# Substitutions in a minibinder against a Psyllidae FAM136A-like protein

The target was Protein FAM136A-like isoform X1 from Psyllidae, or possibly one domain of it.

Target sequence: MGEAANQKINNAVMKIMVDIDKQFLRKMQADMHRCSVKCCENKDATMEGVQECLEVCSAPFMRAQKYLQMEFEQYQTRLQRCVLDCNDEIKDKMGVNPKQSDMDAYTRQFESCAEKCVDKHIALLPTLFQKIKKYLSDNSSY

Starting binder sequence: SSIRRILLQIALLNYLIANFLISYPPPGAAKEALKEGKKIYDDIVKKIEKVEDDEFDKVAEFFEDINELREFKRDVLDKN

Predicted structure:
Amino acid sequence: MGEAANQKINNAVMKIMVDIDKQFLRKMQADMHRCSVKCCENKDATMEGVQECLEVCSAPFMRAQKYLQMEFEQYQTRLQRCVLDCNDEIKDKMGVNPKQSDMDAYTRQFESCAEKCVDKHIALLPTLFQKIKKYLSDNSSY
Amino acid sequence: SSIRRILLQIALLNYLIANFLISYPPPGAAKEALKEGKKIYDDIVKKIEKVEDDEFDKVAEFFEDINELREFKRDVLDKN
């Protein structure tokens, strides 16, 4: 297996993250800053009033960050669980004192199982990205 | 190399996701958080690179190390 194959899931997830930034987060960040400028320009506001205004301006971006954290953590947790299940399955087959002659077979079985986990989670990425795009489109209100 | 390869792949994934999510905090704060995240990732990689092909008992321990990236990300994002 080449180095490119070992990075397939990482390259796919990176592409999604770049697209999320370009399509949503950068624009939302710019909107937040324009909103903040208006807060600071209000000569009639108290210092506490300006701070409250700034917090309101940041709320849409912070909601987006929290949503993305939740979705990516669920994705990471599912992949980890899948690979740990592979490991547990192999350990159950090995028992306490595995034969040395069987160790190559256990290694191949783990690798095959873990690669299926990776492939399954790569296949989920188009669905994950569509879910993220829908949420951000619906919830990026000013 | 199968255990090492899979663990390195997942460690990198967790690092890339953490790095993405923490790269949007206020100016200056992002730079320091990115440095700390890289140090955590580099330390995890050093441990994983030492794993032998038949060390199935240690896989759960390496996932606990990898989860430190997720905890670090949570700490960064939860601080306001």
């Amino acid at each position: 297996m080449g180095e490119a194959a070992n990075q397939k899931i990482n390259n796919a997830v990176m592409k999604i993250m770049v697209d999320i930034d370009k399509q949503f987060l950068r624009k939302m960040q710019a909107d937040m800053h324009r909103c903040s400028v208006k807060c600071c320009e209000n000569k009639d506001a108290t210092m506490e009033g300006v701070q409250e205004c700034l917090e309101v301006c940041s709320a849409p971006f912070m909601r987006a960050q929290k949503y993305l954290q939740m979705e990516f953590e669920q994705y990471q947790t599912r992949l980890q669980r899948c690979v740990l299940d592979c490991n547990d399955e192999i350990k159950d087959k090995m028992g306490v004192n595995p034969k040395q002659s069987d160790m190559d077979a256990y290694t191949r079985q783990f690798e095959s199982c873990a690669e299926k986990c990776v492939d399954k989670h790569i296949a989920l990425l188009p669905t994950l990205f569509q879910k993220i795009k829908k949420y951000l489109s619906d919830n990026s209100s000013y | 190399s199968s255990i090492r390869r899979i663990l390195l792949q997942i460690a990198l994934l967790n690092y890339l996701i953490a790095n993405f999510l923490i790269s949007y905090p206020p100016p200056g704060a992002a730079k320091e958080a990115l440095k700390e995240g890289k140090k955590i990732y580099d330390d995890i990689v050093k441990k994983i690179e030492k794993v032998e092909d038949d060390e199935f008992d240690k896989v759960a321990e390496f996932f606990e190390d990898i989860n430190e990236l997720r905890e670090f990300k949570r700490d960064v994002l939860d601080k306001n």

All structures and binding outcomes described here were computed rather than measured.

## 1. L16N+F63L+R74K

With L16N+F63L+R74K, predicted affinity rose. In the binder's first helix, L16 had rested against target N10 and M14. N16 kept the M14 contact and hydrogen-bonded to N10, a plausible advantage of pairing amide with amide. In the third helix, the smaller L63 still met target Q80 and L84 but no longer reached V83, while K74 preserved the salt bridge to target E73. No substitution could be credited alone, and all three were carried forward in the new incumbent.

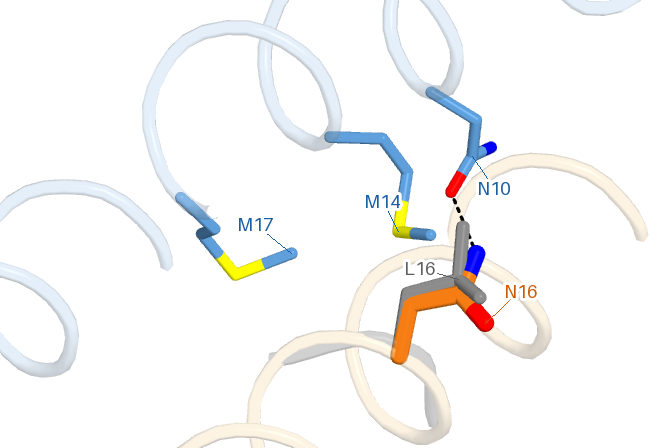
L16N beside target N10, M14 and M17, with the old side chain in gray, the new one in orange and target residues in blue. The close-ups each come from a single predicted structure, whose polar contacts are dashed; the text goes by what most predictions agree on, which may be fewer bonds.

## 2. N16D+F20L+R70K

Predicted affinity fell sharply with N16D+F20L+R70K, and the incumbent stayed. Binder F20 had spanned target M17, I20, L25 and F72, whereas leucine reached only M14 and M17. K70 lost the arginine's salt bridge to target E73 and hydrogen bond to Q80. D16 still bonded to target N10 but placed a charge beside the nonpolar M14. Poorer coverage of the hydrophobic patch was a likely contributor, although the effects could not be separated.

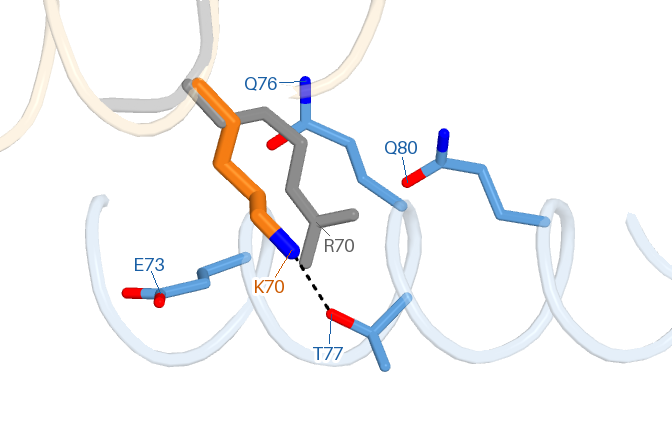
R70K with target E73, Q76, T77 and Q80.

## 3. Q9L+A60M

Q9L+A60M gave lower predicted affinity and was discarded. Binder L9 added contacts with target I9 and V118, and M60 settled against target L84, which alanine had only grazed. Elsewhere, binder K73 lost its hold on target Q69. The added nonpolar contact brought no net benefit, and the local changes did not explain the decline.

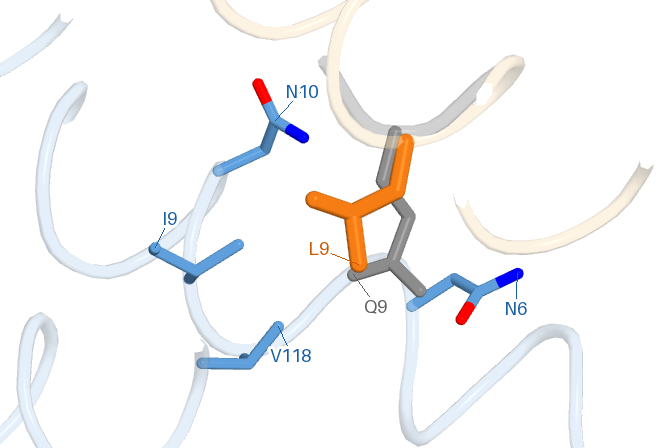
Q9L with target N6, I9, N10 and V118.

## 4. I6L+F56M

Predicted affinity was lower for I6L+F56M, so neither substitution was kept. Binder L6 retained target F110 and A114 but lost V83, as did the neighboring binder I10. M56, in the third helix, kept most of the phenylalanine's partners except target M103. Binder R5 also lost its salt bridges to target E111 and E115. Leucine branches farther from the backbone than isoleucine and may have fitted less well near target V83.

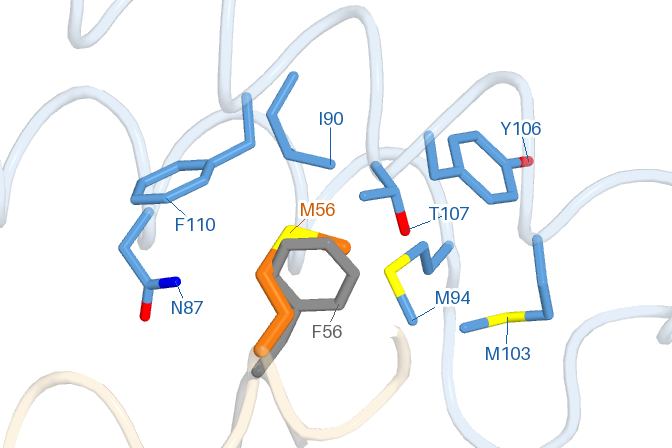
F56M with target N87, I90, M94, M103, Y106, T107 and F110.

## 5. L12N+R70L

The pair L12N+R70L lowered predicted affinity, leaving the incumbent in place. Binder N12 gained a hydrogen bond to target N10. L70 touched only target Q76, giving up the arginine's salt bridge to E73 and hydrogen bonds to T77 and Q80, and binder K73 also lost its polar bonds. Leucine may have suited this polar surface poorly, but the substitution at position 12 could also have been responsible.

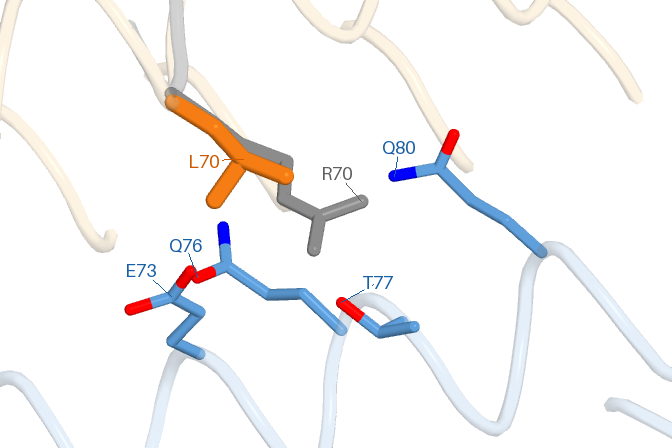
R70L with target E73, Q76, T77 and Q80.

## 6. I3L+L21R

Predicted affinity fell with I3L+L21R, and the variant was dropped. Binder L3 met target F110 just as isoleucine had. R21 kept target Q69 but lost the contact with L68 and the backbone hydrogen bond to Q65, suggesting that a long, charged side chain was a poor match for this partly nonpolar site. Binder I6 also lost target V83 and F110, another possible cost.

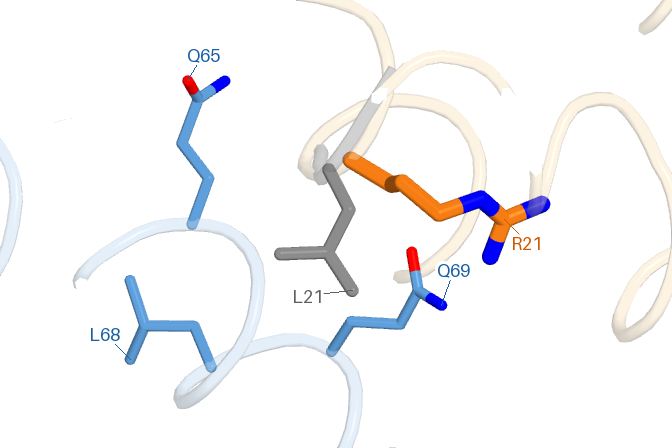
L21R with target Q65, L68 and Q69.

## 7. R5S+D54N

R5S+D54N had higher predicted affinity and became the incumbent. Near the start of the binder's first helix, S5 traded the arginine's salt bridges with target E111 and E115 for a hydrogen bond to N6. D54N removed a negative charge from a binder loop that skimmed target M103 both before and after. The contacts did not account for the gain, but the salt bridges appeared dispensable, perhaps because exposed ion pairs compete with water.

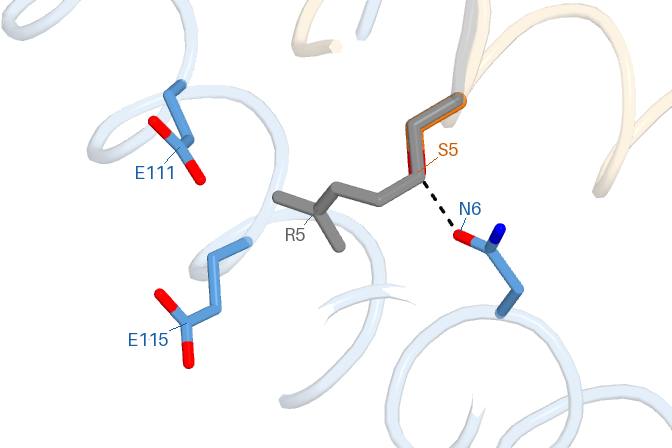
R5S with target N6, E111 and E115.

## 8. I3V+P25L

With I3V+P25L, predicted affinity rose, and both substitutions entered the incumbent. The shorter binder V3 still reached target F110, and loop position 25 remained only marginally in touch with target Q65. The changes lay elsewhere: binder I10 and N14 engaged target Q80 and binder F56 reached T107, while contacts such as that of binder I17 with target V13 disappeared. A small adjustment in how the helices sat was a possible explanation.

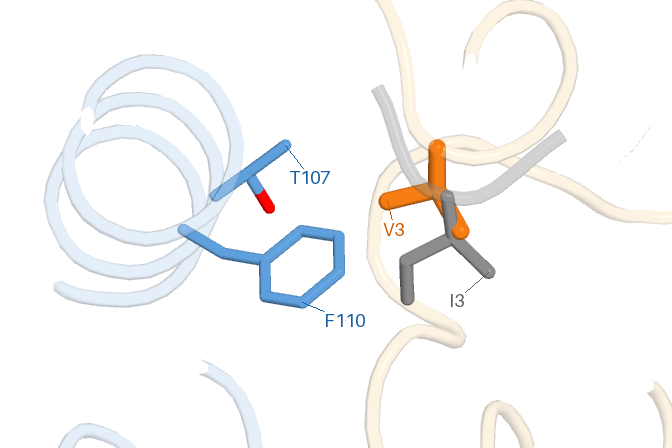
I3V with target T107 and F110.

## 9. V59M+K73H

V59M+K73H left predicted affinity about the same and was not adopted. Binder M59 extended to target V83 while keeping N87 and F110. H73, shorter than lysine and usually uncharged, lost the salt bridge to target E73 and the hydrogen bond to Q76. These effects may have canceled, or both may have been small.

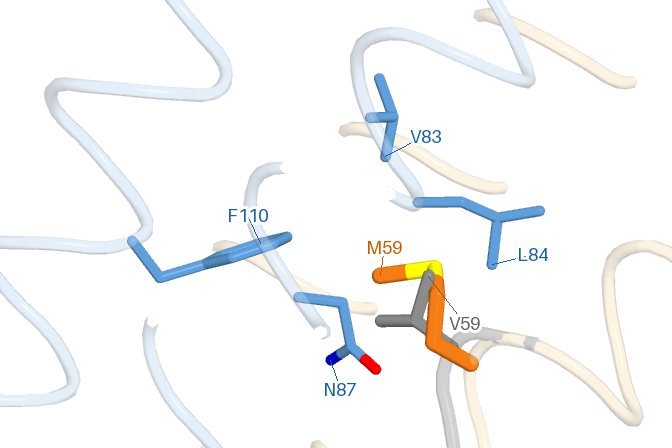
V59M with target V83, L84, N87 and F110.

## 10. S5R+L13Q+A60P

Predicted affinity was essentially unchanged by S5R+L13Q+A60P, and the incumbent stood. Binder R5 recovered the salt bridge to target E115, and P60 made contact with target L84 and N87. Binder L13 had lain against target N10 and V13, whereas the polar Q13 made only glancing contacts. Restoring arginine here carried no net penalty, which cautioned against crediting round 7 to serine alone.

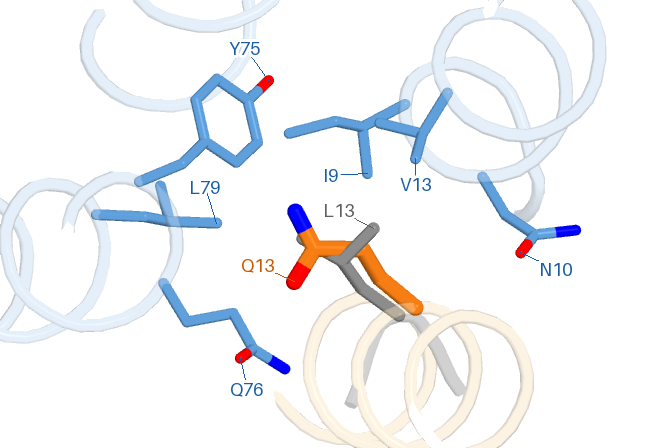
L13Q with target I9, N10, V13, Y75, Q76 and L79.

## 11. S5N+N16Y

For S5N+N16Y, predicted affinity held level, so the incumbent was retained. Binder N5 lost the hydrogen bond to target N6 and merely brushed A5. Y16 lay against target N10 and M14 without the asparagine's hydrogen bond. Neither bond seemed essential, though the ring's broader surface may have compensated.

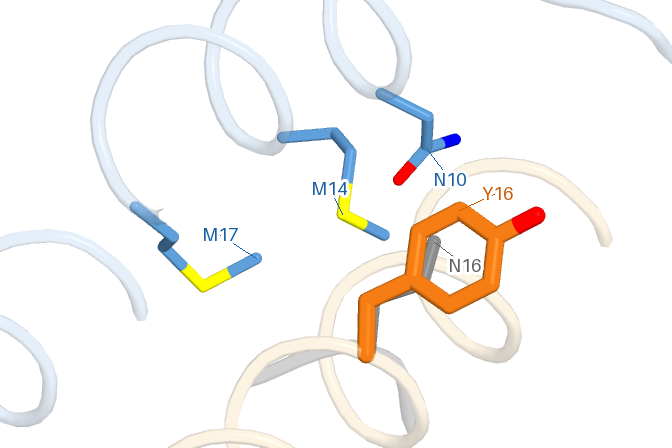
N16Y with target N10, M14 and M17.

## 12. N14T+Y24I+L63D

N14T+Y24I+L63D lowered predicted affinity and was set aside. Binder T14 bonded to target Q76 but no longer to Q80. Y24 had combined a hydrogen bond to target D21 with contacts to L25 and F61. Isoleucine, lacking both hydroxyl and ring, kept L25 and engaged Q65 instead. Binder D63 bonded to target Q80 but left L84. Losing the tyrosine or placing a carboxylate near that leucine could each have been costly.

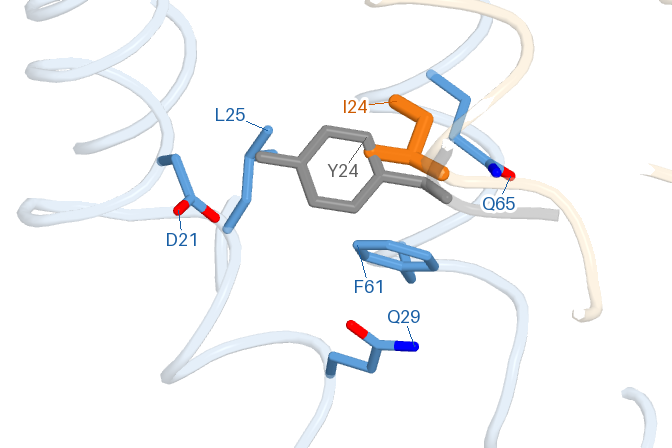
Y24I with target D21, L25, Q29, F61 and Q65.

## 13. N16W+N54Y

Predicted affinity barely moved with N16W+N54Y, and neither was retained. Like tyrosine before it, binder W16 covered target N10 and M14 without the hydrogen bond. In the binder loop, N54 had rested on target M103, while Y54 only skirted M103 and T107. Both sites appeared to accommodate large rings without rewarding them.

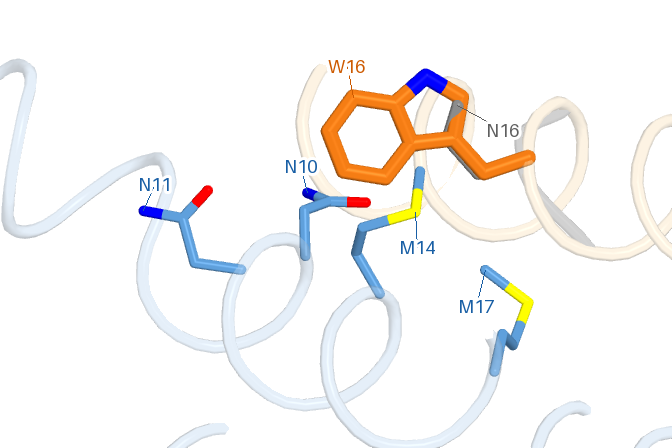
N16W with target N10, N11, M14 and M17.

## 14. F56L+L63R

F56L+L63R produced similar predicted affinity, and the incumbent remained. Binder L56 kept target Y106, T107 and F110 and formed a backbone hydrogen bond to N87, but lost I90, M94 and M103. Binder R63 held target L84, possibly through its aliphatic stem, and lost Q80. A ring at position 56 thus seemed optional, which left the role of F56M in round 4 uncertain.

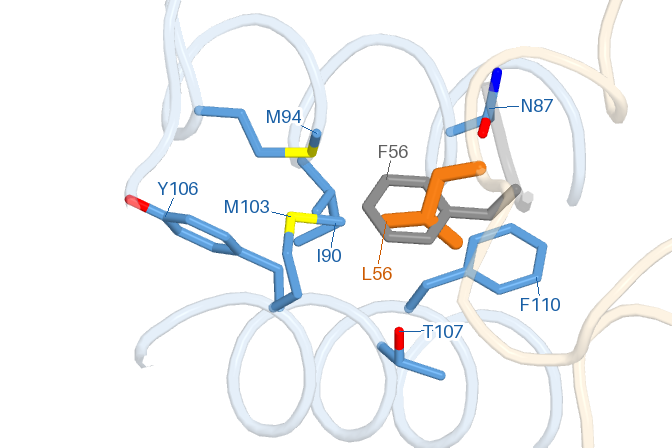
F56L with target N87, I90, M94, M103, Y106, T107 and F110.

## 15. N14S+N80W

There was no clear change in predicted affinity with N14S+N80W, which was not carried forward. The short binder S14 lost the hydrogen bonds to target Q76 and Q80. At the binder's C-terminus, W80 hardly reached target M62, as was true of asparagine. The bonds at position 14 therefore seemed to add little, making N14T a less likely cause of the decline in round 12.

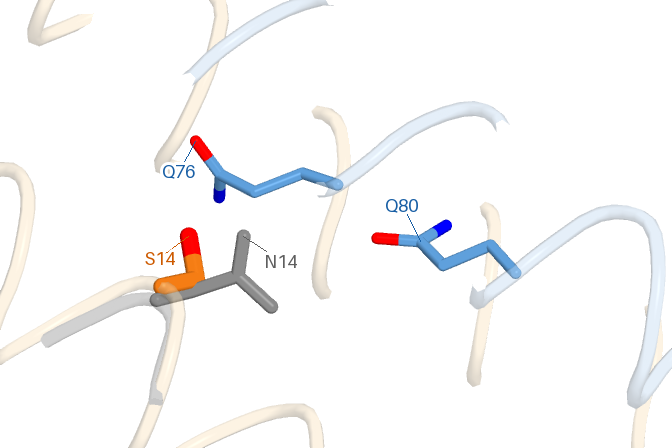
N14S with target Q76 and Q80.

## 16. S1G+S5G+R70T

Predicted affinity stayed about level with S1G+S5G+R70T, and the incumbent was kept. Binder G1 had no stable target contact, and G5 lost the hydrogen bond to target N6. T70 gave up the arginine's whole polar network, only grazing target E73 and Q76. That network was apparently not required, so its loss alone was an unlikely explanation for rounds 2 and 5.

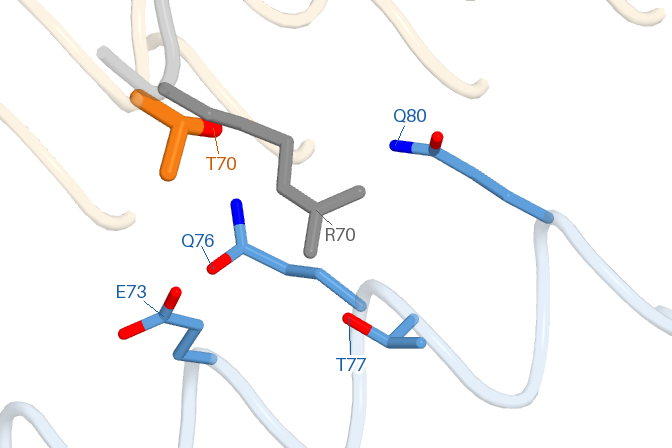
R70T with target E73, Q76, T77 and Q80.

## Final design and target preferences

The best design was the incumbent from round 8, carrying I3V+R5S+L16N+P25L+D54N+F63L+R74K. Its predicted affinity was far higher than that of the starting binder, and its interface was modeled with confidence.

Final binder sequence: SSVRSILLQIALLNYNIANFLISYLPPGAAKEALKEGKKIYDDIVKKIEKVEDNEFDKVAEFLEDINELREFKKDVLDKN

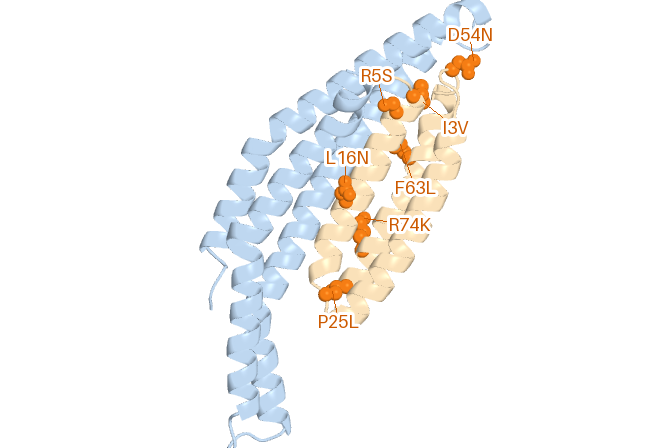
The final complex, with the target in pale blue, the binder in pale orange and side chains that differ from the start as orange spheres.

The predictions favored preserving nonpolar contacts along the binder's first and third helices, although every preference was inferred from combined substitutions. At one end, binder F20 covered target M17, I20, L25 and F72, L21 met L68 and Q69, and Y24 lay on L25 and F61 while bonding to D21. Aromatic residues at positions 20 and 24 and leucine at 21 were favored, since each replacement came with lower predicted affinity. Binder I10 and I17, never varied, supplied further aliphatic contact with target V83 and F72, respectively.

At the other end, binder V3, F56 and V59 gathered around target F110, with I6 against A114. The predictions favored a β-branched aliphatic residue at positions 3 and 6 and a hydrophobic one at 56, where phenylalanine and leucine fared similarly. Leucine or arginine at position 63 maintained contact with target L84.

The polar positions were more permissive. Binder position 16 accepted asparagine or an aromatic ring, and the side-chain bonds from positions 5, 14, 70 and 73 could be lost with little net change in predicted affinity. The combinations to avoid were those that shrank the rings at binder positions 20 or 24, put arginine at 21 or aspartate at 16 or 63, or introduced leucine at 6, 9 or 70.